Researcher: A proline sits in a loop at the middle of the site on our target, a GxxExxY protein from Paenibacillus. The binder is a 74-residue minibinder.

Target sequence: MMPVENDQLNGLLEFQHQIIEQLKLQRFHTVQEKQTQSEVELYLTSAGYSFEREKRLSERDIPDFFLTSQYGSLVLEVKIRCPKRQIFRQLERYASHESVYGLILLSGTSMGLPIEINKKPSRFVSLGEGWL

Starting binder: NHYQRRIARLVRLAIRLIDRGDYRRARRVYRELNRALYAAIPDDDDDRFYFAVQDRGFLIVKALNDNAIREARQ

A model of the two together, with the target as the first chain:
């Protein structure tokens, strides 16, 4: 019997979409990355998400947040000021891990992402959006 | 913008193909769309365009995955 991987992907896509819509509403710090990360942590905790801070996926790959669900886990990475190519390569490394099912970039500098990275759904959110 | 015009065409084509039920072609267009995004994003600073593409991209992925579920159940 084939696993229900497509049903899992549907659940993951919905979970990811719901988080993104909520993140768009928040007013996070937009200048100091550590303060932004602390405010995101407070939000995720108060909203009841299951997550680990700075989960070590390997010696080099330590995402800011690793959110878990019954449909798989999502990386949420916060970047304030960072070159686009560096951010993209970091997300590619995270997406190479089997434990990572999708990616969310929360960025102070808006940048696009492909729809998927290494077959993992990827989305980005601008930090400034909630202040509008 | 050469990248943006191609990407916009691919988005519209994928949606049209999904609307017509041509999921096989829609999947091929989706793969090309994702490759076009990979090529464009490092060199294009127009983030408003890519916000719009992201929203439509999720609709496309959802529709393709819904179809895959239906086909697997047949």
């Amino acid at each position: 019997m084939m696993p229900v991987e497509n049903d899992q992907l549907n659940g993951l896509l919905e979970f990811q979409h719901q988080i993104i819509e909520q993140l768009k509403l928040q007013r996070f710090h937009t200048v100091q990355e550590k303060q932004t990360q602390s405010e995101v942590e407070l939000y995720l905790t108060s909203a009841g998400y299951s997550f680990e801070r700075e989960k070590r996926l390997s010696e080099r790959d330590i995402p800011d947040f690793f959110l878990t669900s019954q449909y798989g886990s999502l990386v949420l990475e916060v970047k304030i000021r960072c070159p686009k190519r560096q951010i993209f390569r970091q997300l590619e490394r995270y997406a190479s891990h089997e434990s990572v099912y999708g990616l969310i970039l929360l960025s102070g500098t808006s940048m696009g992402l492909p729809i998927e990275i290494n077959k993992k759904p990827s989305r980005f959110v601008s930090l400034g959006e909630g202040w509008l | 913008n050469h990248y943006q015009r191609r990407i916009a065409r691919l988005v519209r084509l994928a949606i049209r193909l999904i609307d017509r039920g041509d999921y096989r072609r829609a999947r091929r267009v989706y793969r090309e769309l994702n490759r076009a995004l990979y090529a464009a994003i490092p060199d294009d600073d127009d983030d408003r365009f890519y916000f719009a593409v992201q929203d439509r991209g999720f609709l496309i992925v959802k529709a393709l995955n819904d179809n895959a579920i239906r086909e697997a159940r047949q």

Modeller: Every structure and outcome here is computed rather than measured. That proline is target P114. Binder helix 2 lies along its loop and reaches target K84, R85 and F88. Helix 3 crosses target strand residues R123 and F124, then meets the target helix bearing N6 and L13.

Researcher: Do L33->Y and Y38->R weaken or strengthen the association?

Modeller: They weaken it greatly, by prediction. In helix 2, Y33 still meets target I115. R38 gains a salt bridge to target E92 but gives up the tyrosine's contact with F88. Charge may be a poor substitute for aromatic packing, though either edit could be responsible.

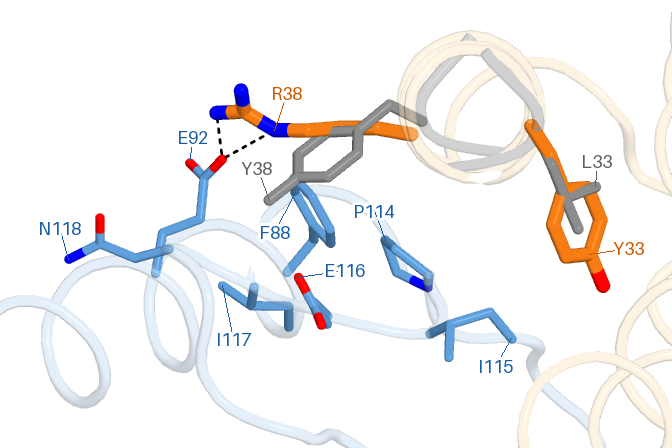
Y38->R and L33->Y near target F88, E92 and I115, with old side chains gray, new ones orange and target residues blue. Dashes in these pictures mark polar contacts in a single prediction; the description keeps to bonds found in a majority of the models.

Researcher: Will the target be bound less tightly after N65->E and D66->I?

Modeller: Yes, less tightly in the model. Both helix 3 positions lose hydrogen bonds to target N10. Position 65 also loses its bond to the target N6 backbone, plausibly because glutamate lacks asparagine's donor group.

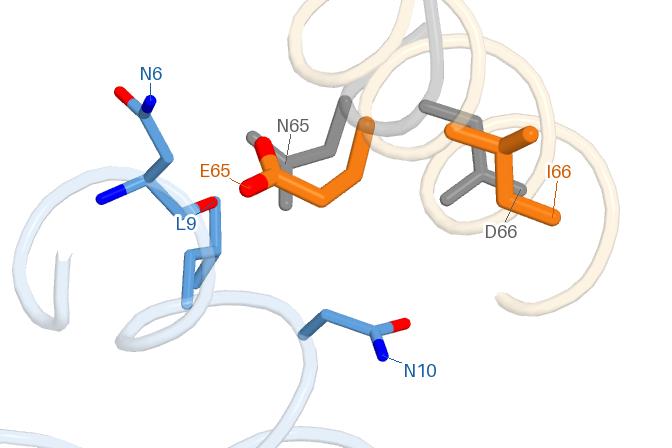
N65->E and D66->I beside target N6, L9 and N10.

Researcher: Are N34->S, D45->H and D66->A beneficial, detrimental or neutral?

Modeller: Strongly detrimental, as modelled. Serine seems too short for N34's hydrogen bonds to the target backbone at I115 and E116. Loop residue 45 also loses its salt bridge to target K84, and 66 its bond to N10.

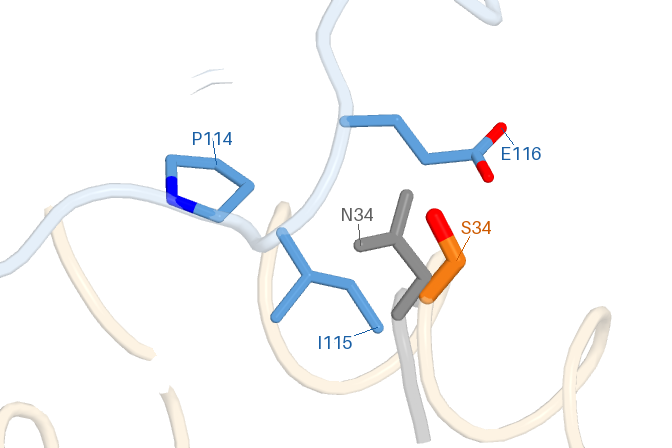
N34->S beside target I115 and E116.

Researcher: Rate D47->F with Y50->S: helps, hurts or neutral?

Modeller: Predicted to be about neutral, so the start remains the running best. In helix 3, F47 touches target S110 without the former hydrogen bond, while position 50 trades target G112 for F124.

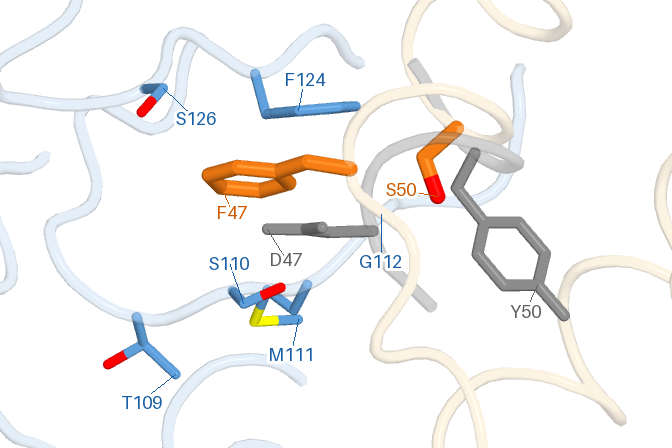
D47->F and Y50->S near target S110, G112 and F124.

Researcher: Evaluate I41->Q, Q54->Y and I69->N: better binder, worse or equivalent?

Modeller: A worse predicted binder. Polar Q41 abandons target G112, L113 and P114, and N69 leaves target N6 and D7. Y54 reaches target L113 and I115, but the binder shifts and loses its hold on R85.

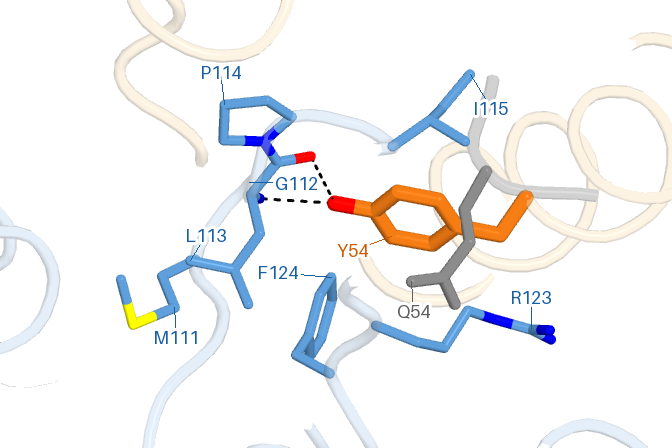
Q54->Y among target L113, I115, R123 and F124.

Researcher: Do L37->F, D43->L and D44->W weaken or strengthen binding?

Modeller: They weaken predicted binding. F37 keeps leucine's partners and W44 finds target M111 and G112, but L43 cannot form the salt bridge to target R85. Binder I41 also slips off target G112 and L113, perhaps displaced by the added bulk.

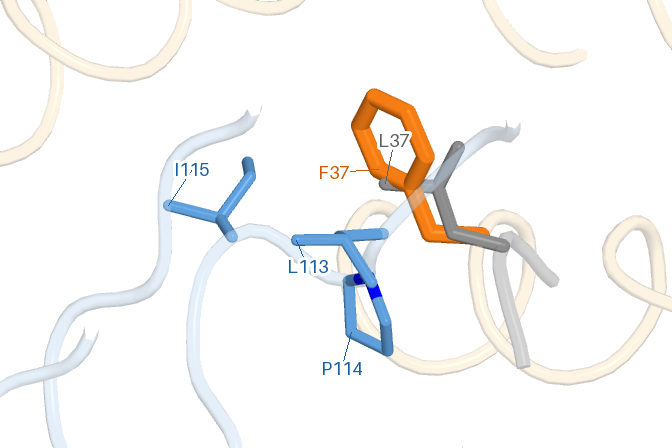
L37->F beside target P114 and I115.

Researcher: Is the target held less tightly after Y30->F and D47->S?

Modeller: No, more tightly by prediction, making this the running best. F30 still rests against target I115 and E116, without the hydroxyl's hydrogen bond. S47 loses its hydrogen bond to target S110 but touches both S110 and M111, and binder I41's backbone now bonds to target K84. A small, uncharged residue may fit this loop better, but neither edit is isolated.

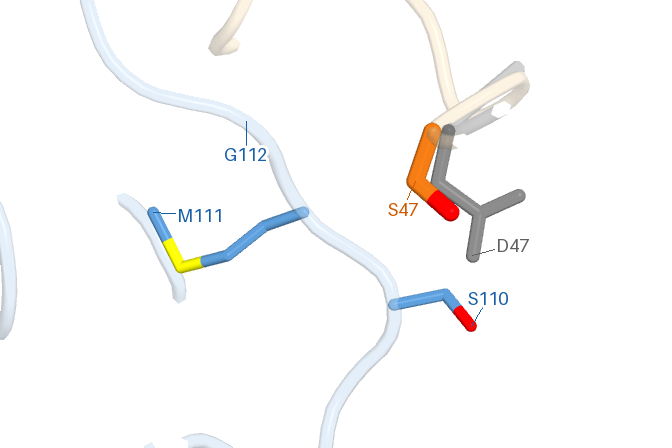
D47->S beside target S110 and M111.

Researcher: Choose a label for I41->Q with I69->K: beneficial, detrimental or neutral.

Modeller: Highly detrimental in the prediction. K69 gains a salt bridge to target D7, but Q41 loses the target loop from G112 to P114 and the backbone bond to K84. Both rounds with Q41 suggest that this spot prefers a nonpolar side chain.

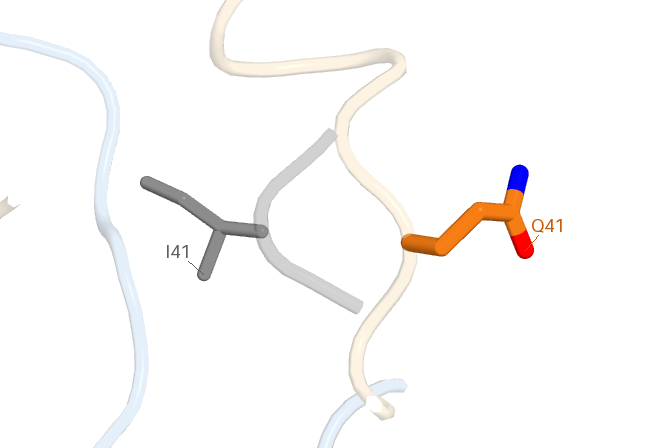
I41->Q, with the old binder laid onto the new pose.

Researcher: Do Y38->D and G57->D help, hurt or do neither?

Modeller: They hurt badly in the model, which finds no reliable placement for the binder, so the new contacts are unknown. Y38 lay against target P114 and G57 grazed I115. Carboxylates are probably costly to bury beside those nonpolar residues.

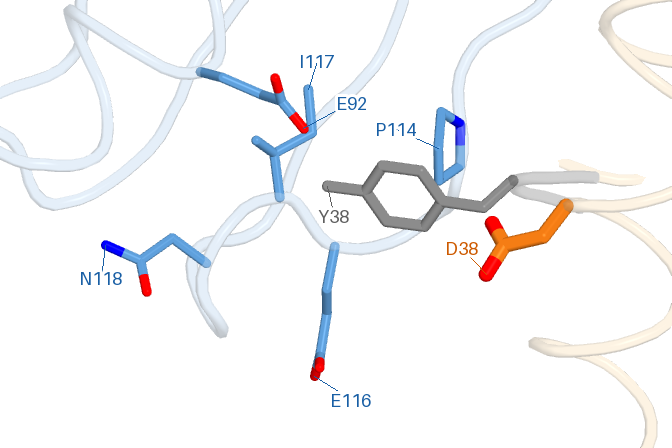
Y38->D near target E92, P114 and E116.

Researcher: With L33->I, L37->A and Y38->P, is the binder better, worse or equivalent?

Modeller: Far worse as computed, again with no dependable pose. The original residues cover target P114 and I115. Alanine offers less surface and proline can disrupt helix 2, so that cover may be lost.

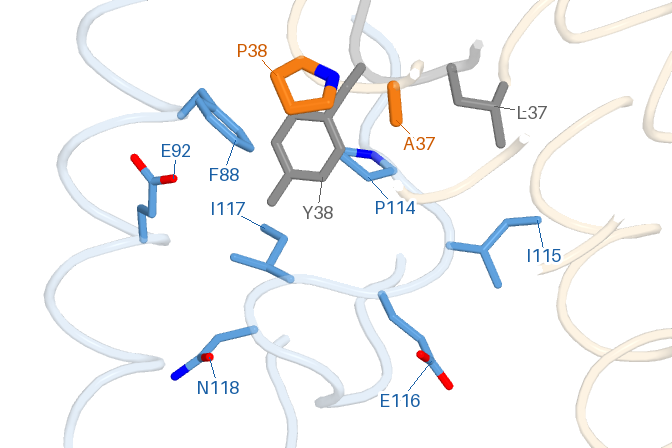
Y38->P and L37->A near target F88, P114 and I115.

Researcher: Do P42->F and Q54->N weaken or strengthen the association?

Modeller: They strengthen it, by prediction, and both are carried forward. Proline touched only target R85, whereas F42 lies against K84, R85 and F88, whose long side chains and ring should suit an aromatic. The shorter N54 keeps hydrogen bonds to target R123 and the F124 backbone, adding the backbones of P114 and S122. Together they apparently outweigh binder D43's lost salt bridge to R85.

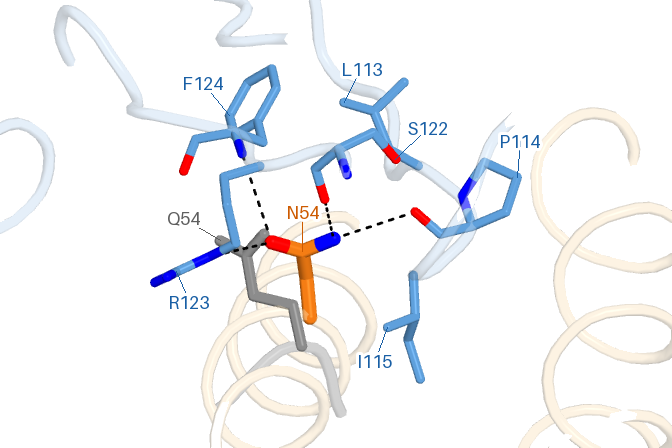
Q54->N among target P114, S122, R123 and F124.

Researcher: Will binding be looser after L37->V and N65->T?

Modeller: Yes, it is expected to be looser. The shorter V37 keeps target P114 but no longer reaches I115. T65 touches target L9 and N10 but lacks the hydrogen bond to the N6 backbone.

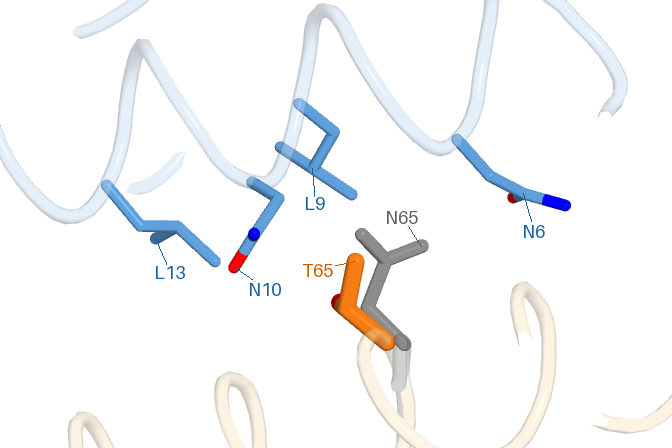
N65->T beside target N6, L9 and N10.

Researcher: Are I41->Y, F42->P and F58->Y beneficial, detrimental or neutral?

Modeller: Very detrimental, as modelled. Y41 leaves target G112, L113 and P114 and reaches R85 and M111, perhaps being too large for isoleucine's place. P42 gives up target K84 and F88, while Y58 keeps phenylalanine's partners.

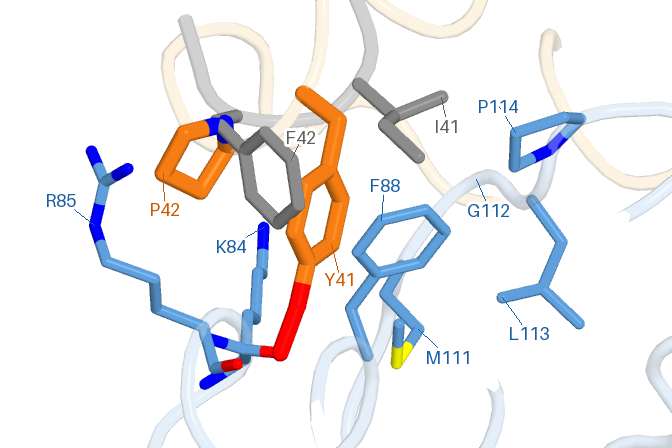
I41->Y and F42->P near target K84, R85, F88 and P114.

Researcher: Rate F42->L with Y50->V: helps, hurts or neutral?

Modeller: It hurts predicted binding. L42 touches target F88 and bonds to R85 through its backbone, but lacks the ring's packing against K84 and R85. V50 still meets target G112, so the lost ring at 42 is a plausible cause.

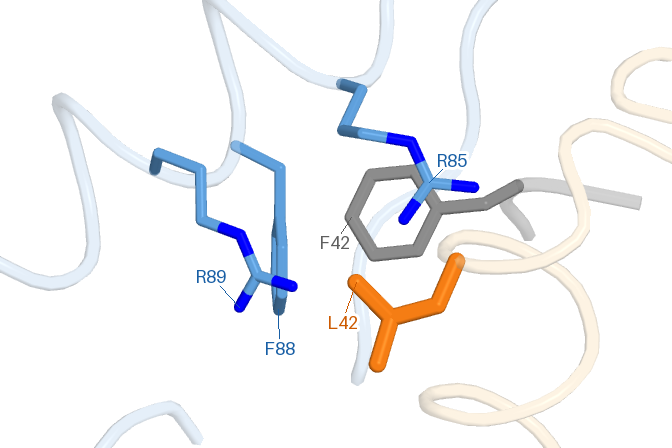
F42->L near target R85 and F88, with the old binder laid onto the new pose.

Researcher: Evaluate Y23->F, F51->A and N65->T: better, worse or equivalent?

Modeller: Better by prediction, and the new running best. Binder F23 has no lasting target contact, and A51 keeps target F124 while dropping S126. T65 lies against target N6, L9 and N10 without asparagine's hydrogen bond, and binder K62 gains N10 and L13. These contacts don't clearly explain the gain, and T65 also appeared in a losing round with V37.

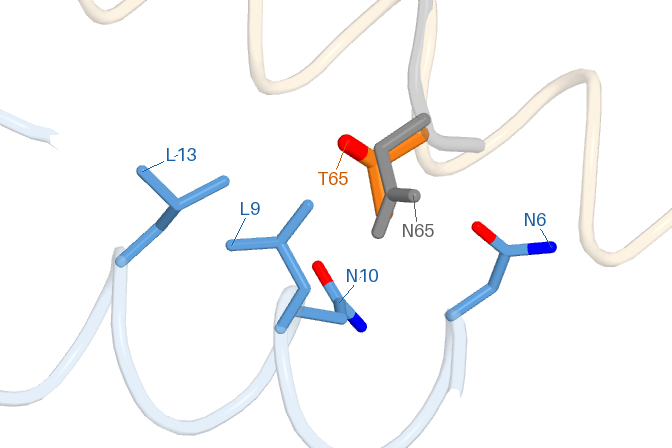
N65->T among target N6, L9, N10 and L13.

Researcher: Do Y38->F, I41->V and R48->A weaken or strengthen binding?

Modeller: They weaken it in the model. F38 keeps target F88 and P114, and position 48 has no stable contact either way. V41 retains only target F88, losing the loop and the K84 bond, which suggests that isoleucine's extra carbon matters.

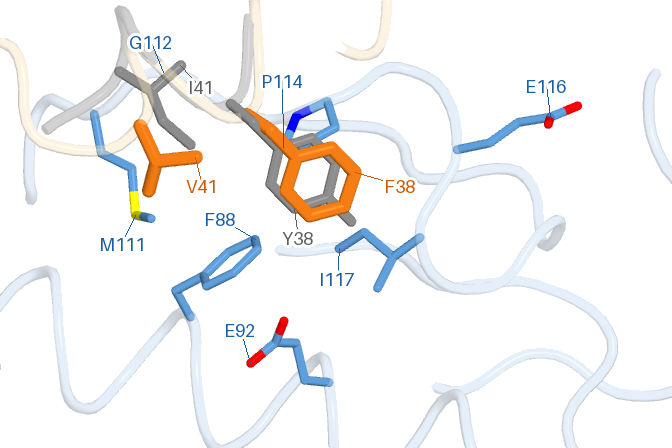
I41->V and Y38->F near target F88, G112 and P114.

Researcher: Is the target bound less tightly after F42->Q, N54->D and D55->Q?

Modeller: Yes, less tightly as computed. Q42 exchanges aromatic packing for a hydrogen bond to target R85. D54 gains a salt bridge to target R123 but loses the S122 backbone bond. Q55 escapes the like charge of target E21, yet forfeits salt bridges to K24 and R123.

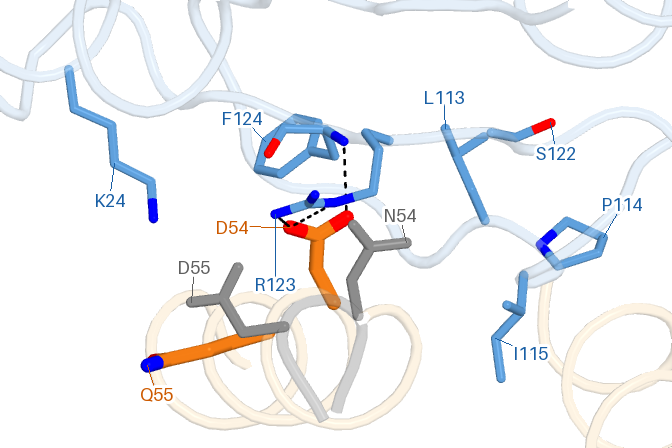
N54->D and D55->Q near target K24, S122 and R123.

Researcher: Label I41->E with D45->N: beneficial, detrimental or neutral?

Modeller: Severely detrimental, by prediction. E41 leaves the target loop for a salt bridge with R89, N45 loses target K84 and S110, and binder F42 comes off K84 and F88. The new charge pair apparently cannot repay those losses.

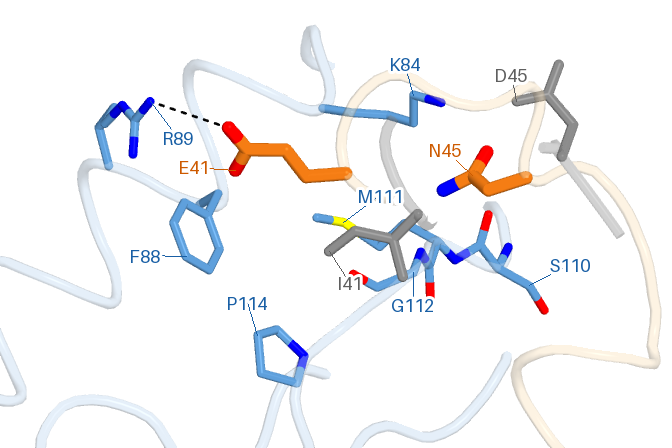
I41->E and D45->N near target K84, F88, R89 and S110.

Researcher: Do L37->M and A68->P help, hurt or do neither?

Modeller: They hurt, as modelled. M37 keeps target P114 but loses I115, as valine did. P68 sits closer against target N6, though proline may strain helix 3.

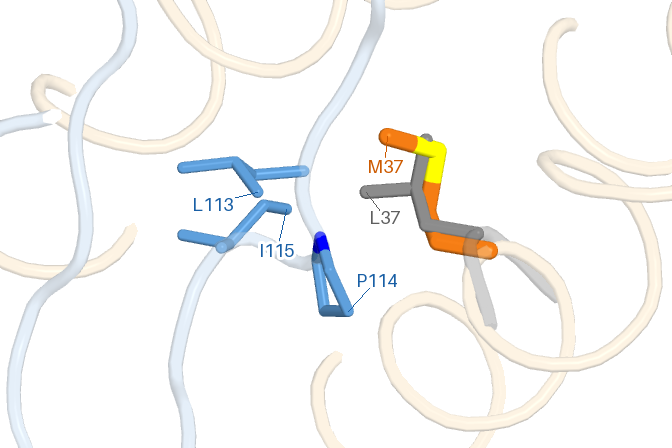
L37->M beside target P114 and I115.

Researcher: Which design is best overall?

Modeller: The one carrying Y23->F, Y30->F, P42->F, D47->S, F51->A, Q54->N and N65->T. It is predicted to be far better than the start, with a confidently modelled interface.

Its sequence: NHYQRRIARLVRLAIRLIDRGDFRRARRVFRELNRALYAAIFDDDDSRFYAAVNDRGFLIVKALTDNAIREARQ

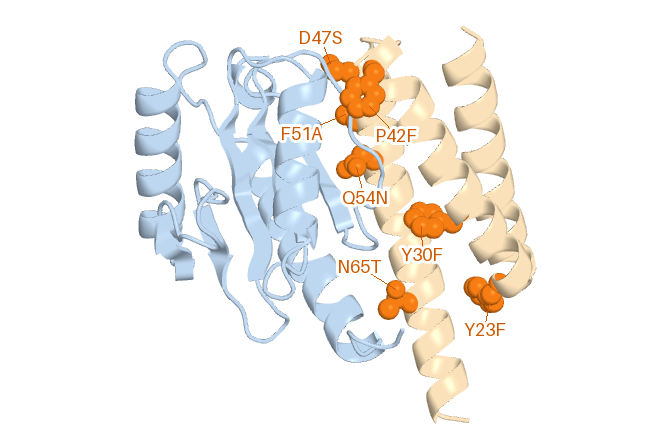
The final complex, with the target pale blue, the binder pale orange and side chains that differ from the start as orange spheres.

Researcher: What does this target want from a binder?

Modeller: The predictions favor nonpolar cover from helix 2 over target P114, I115 and F88: F30, leucines at 33 and 37, aromatics at 38 and 42, and isoleucine at 41. Around that patch they favor short amides at binder 34 and 54 to bond with the target backbone, and aspartates at 45 and 55 to pair with target K84, K24 and R123. Small side chains are accommodated at binder 47 and 51, while F58, V61, K62, T65 and I69 line the target helix from N6 to H17.

Because the edits come in groups, each preference is an inference. The predictions disfavor smaller, bulkier or polar replacements for binder I41, charge at 38, losing the reach from 37 to target I115, and new prolines within the helices. A new salt bridge is unlikely to compensate for lost packing on this patch.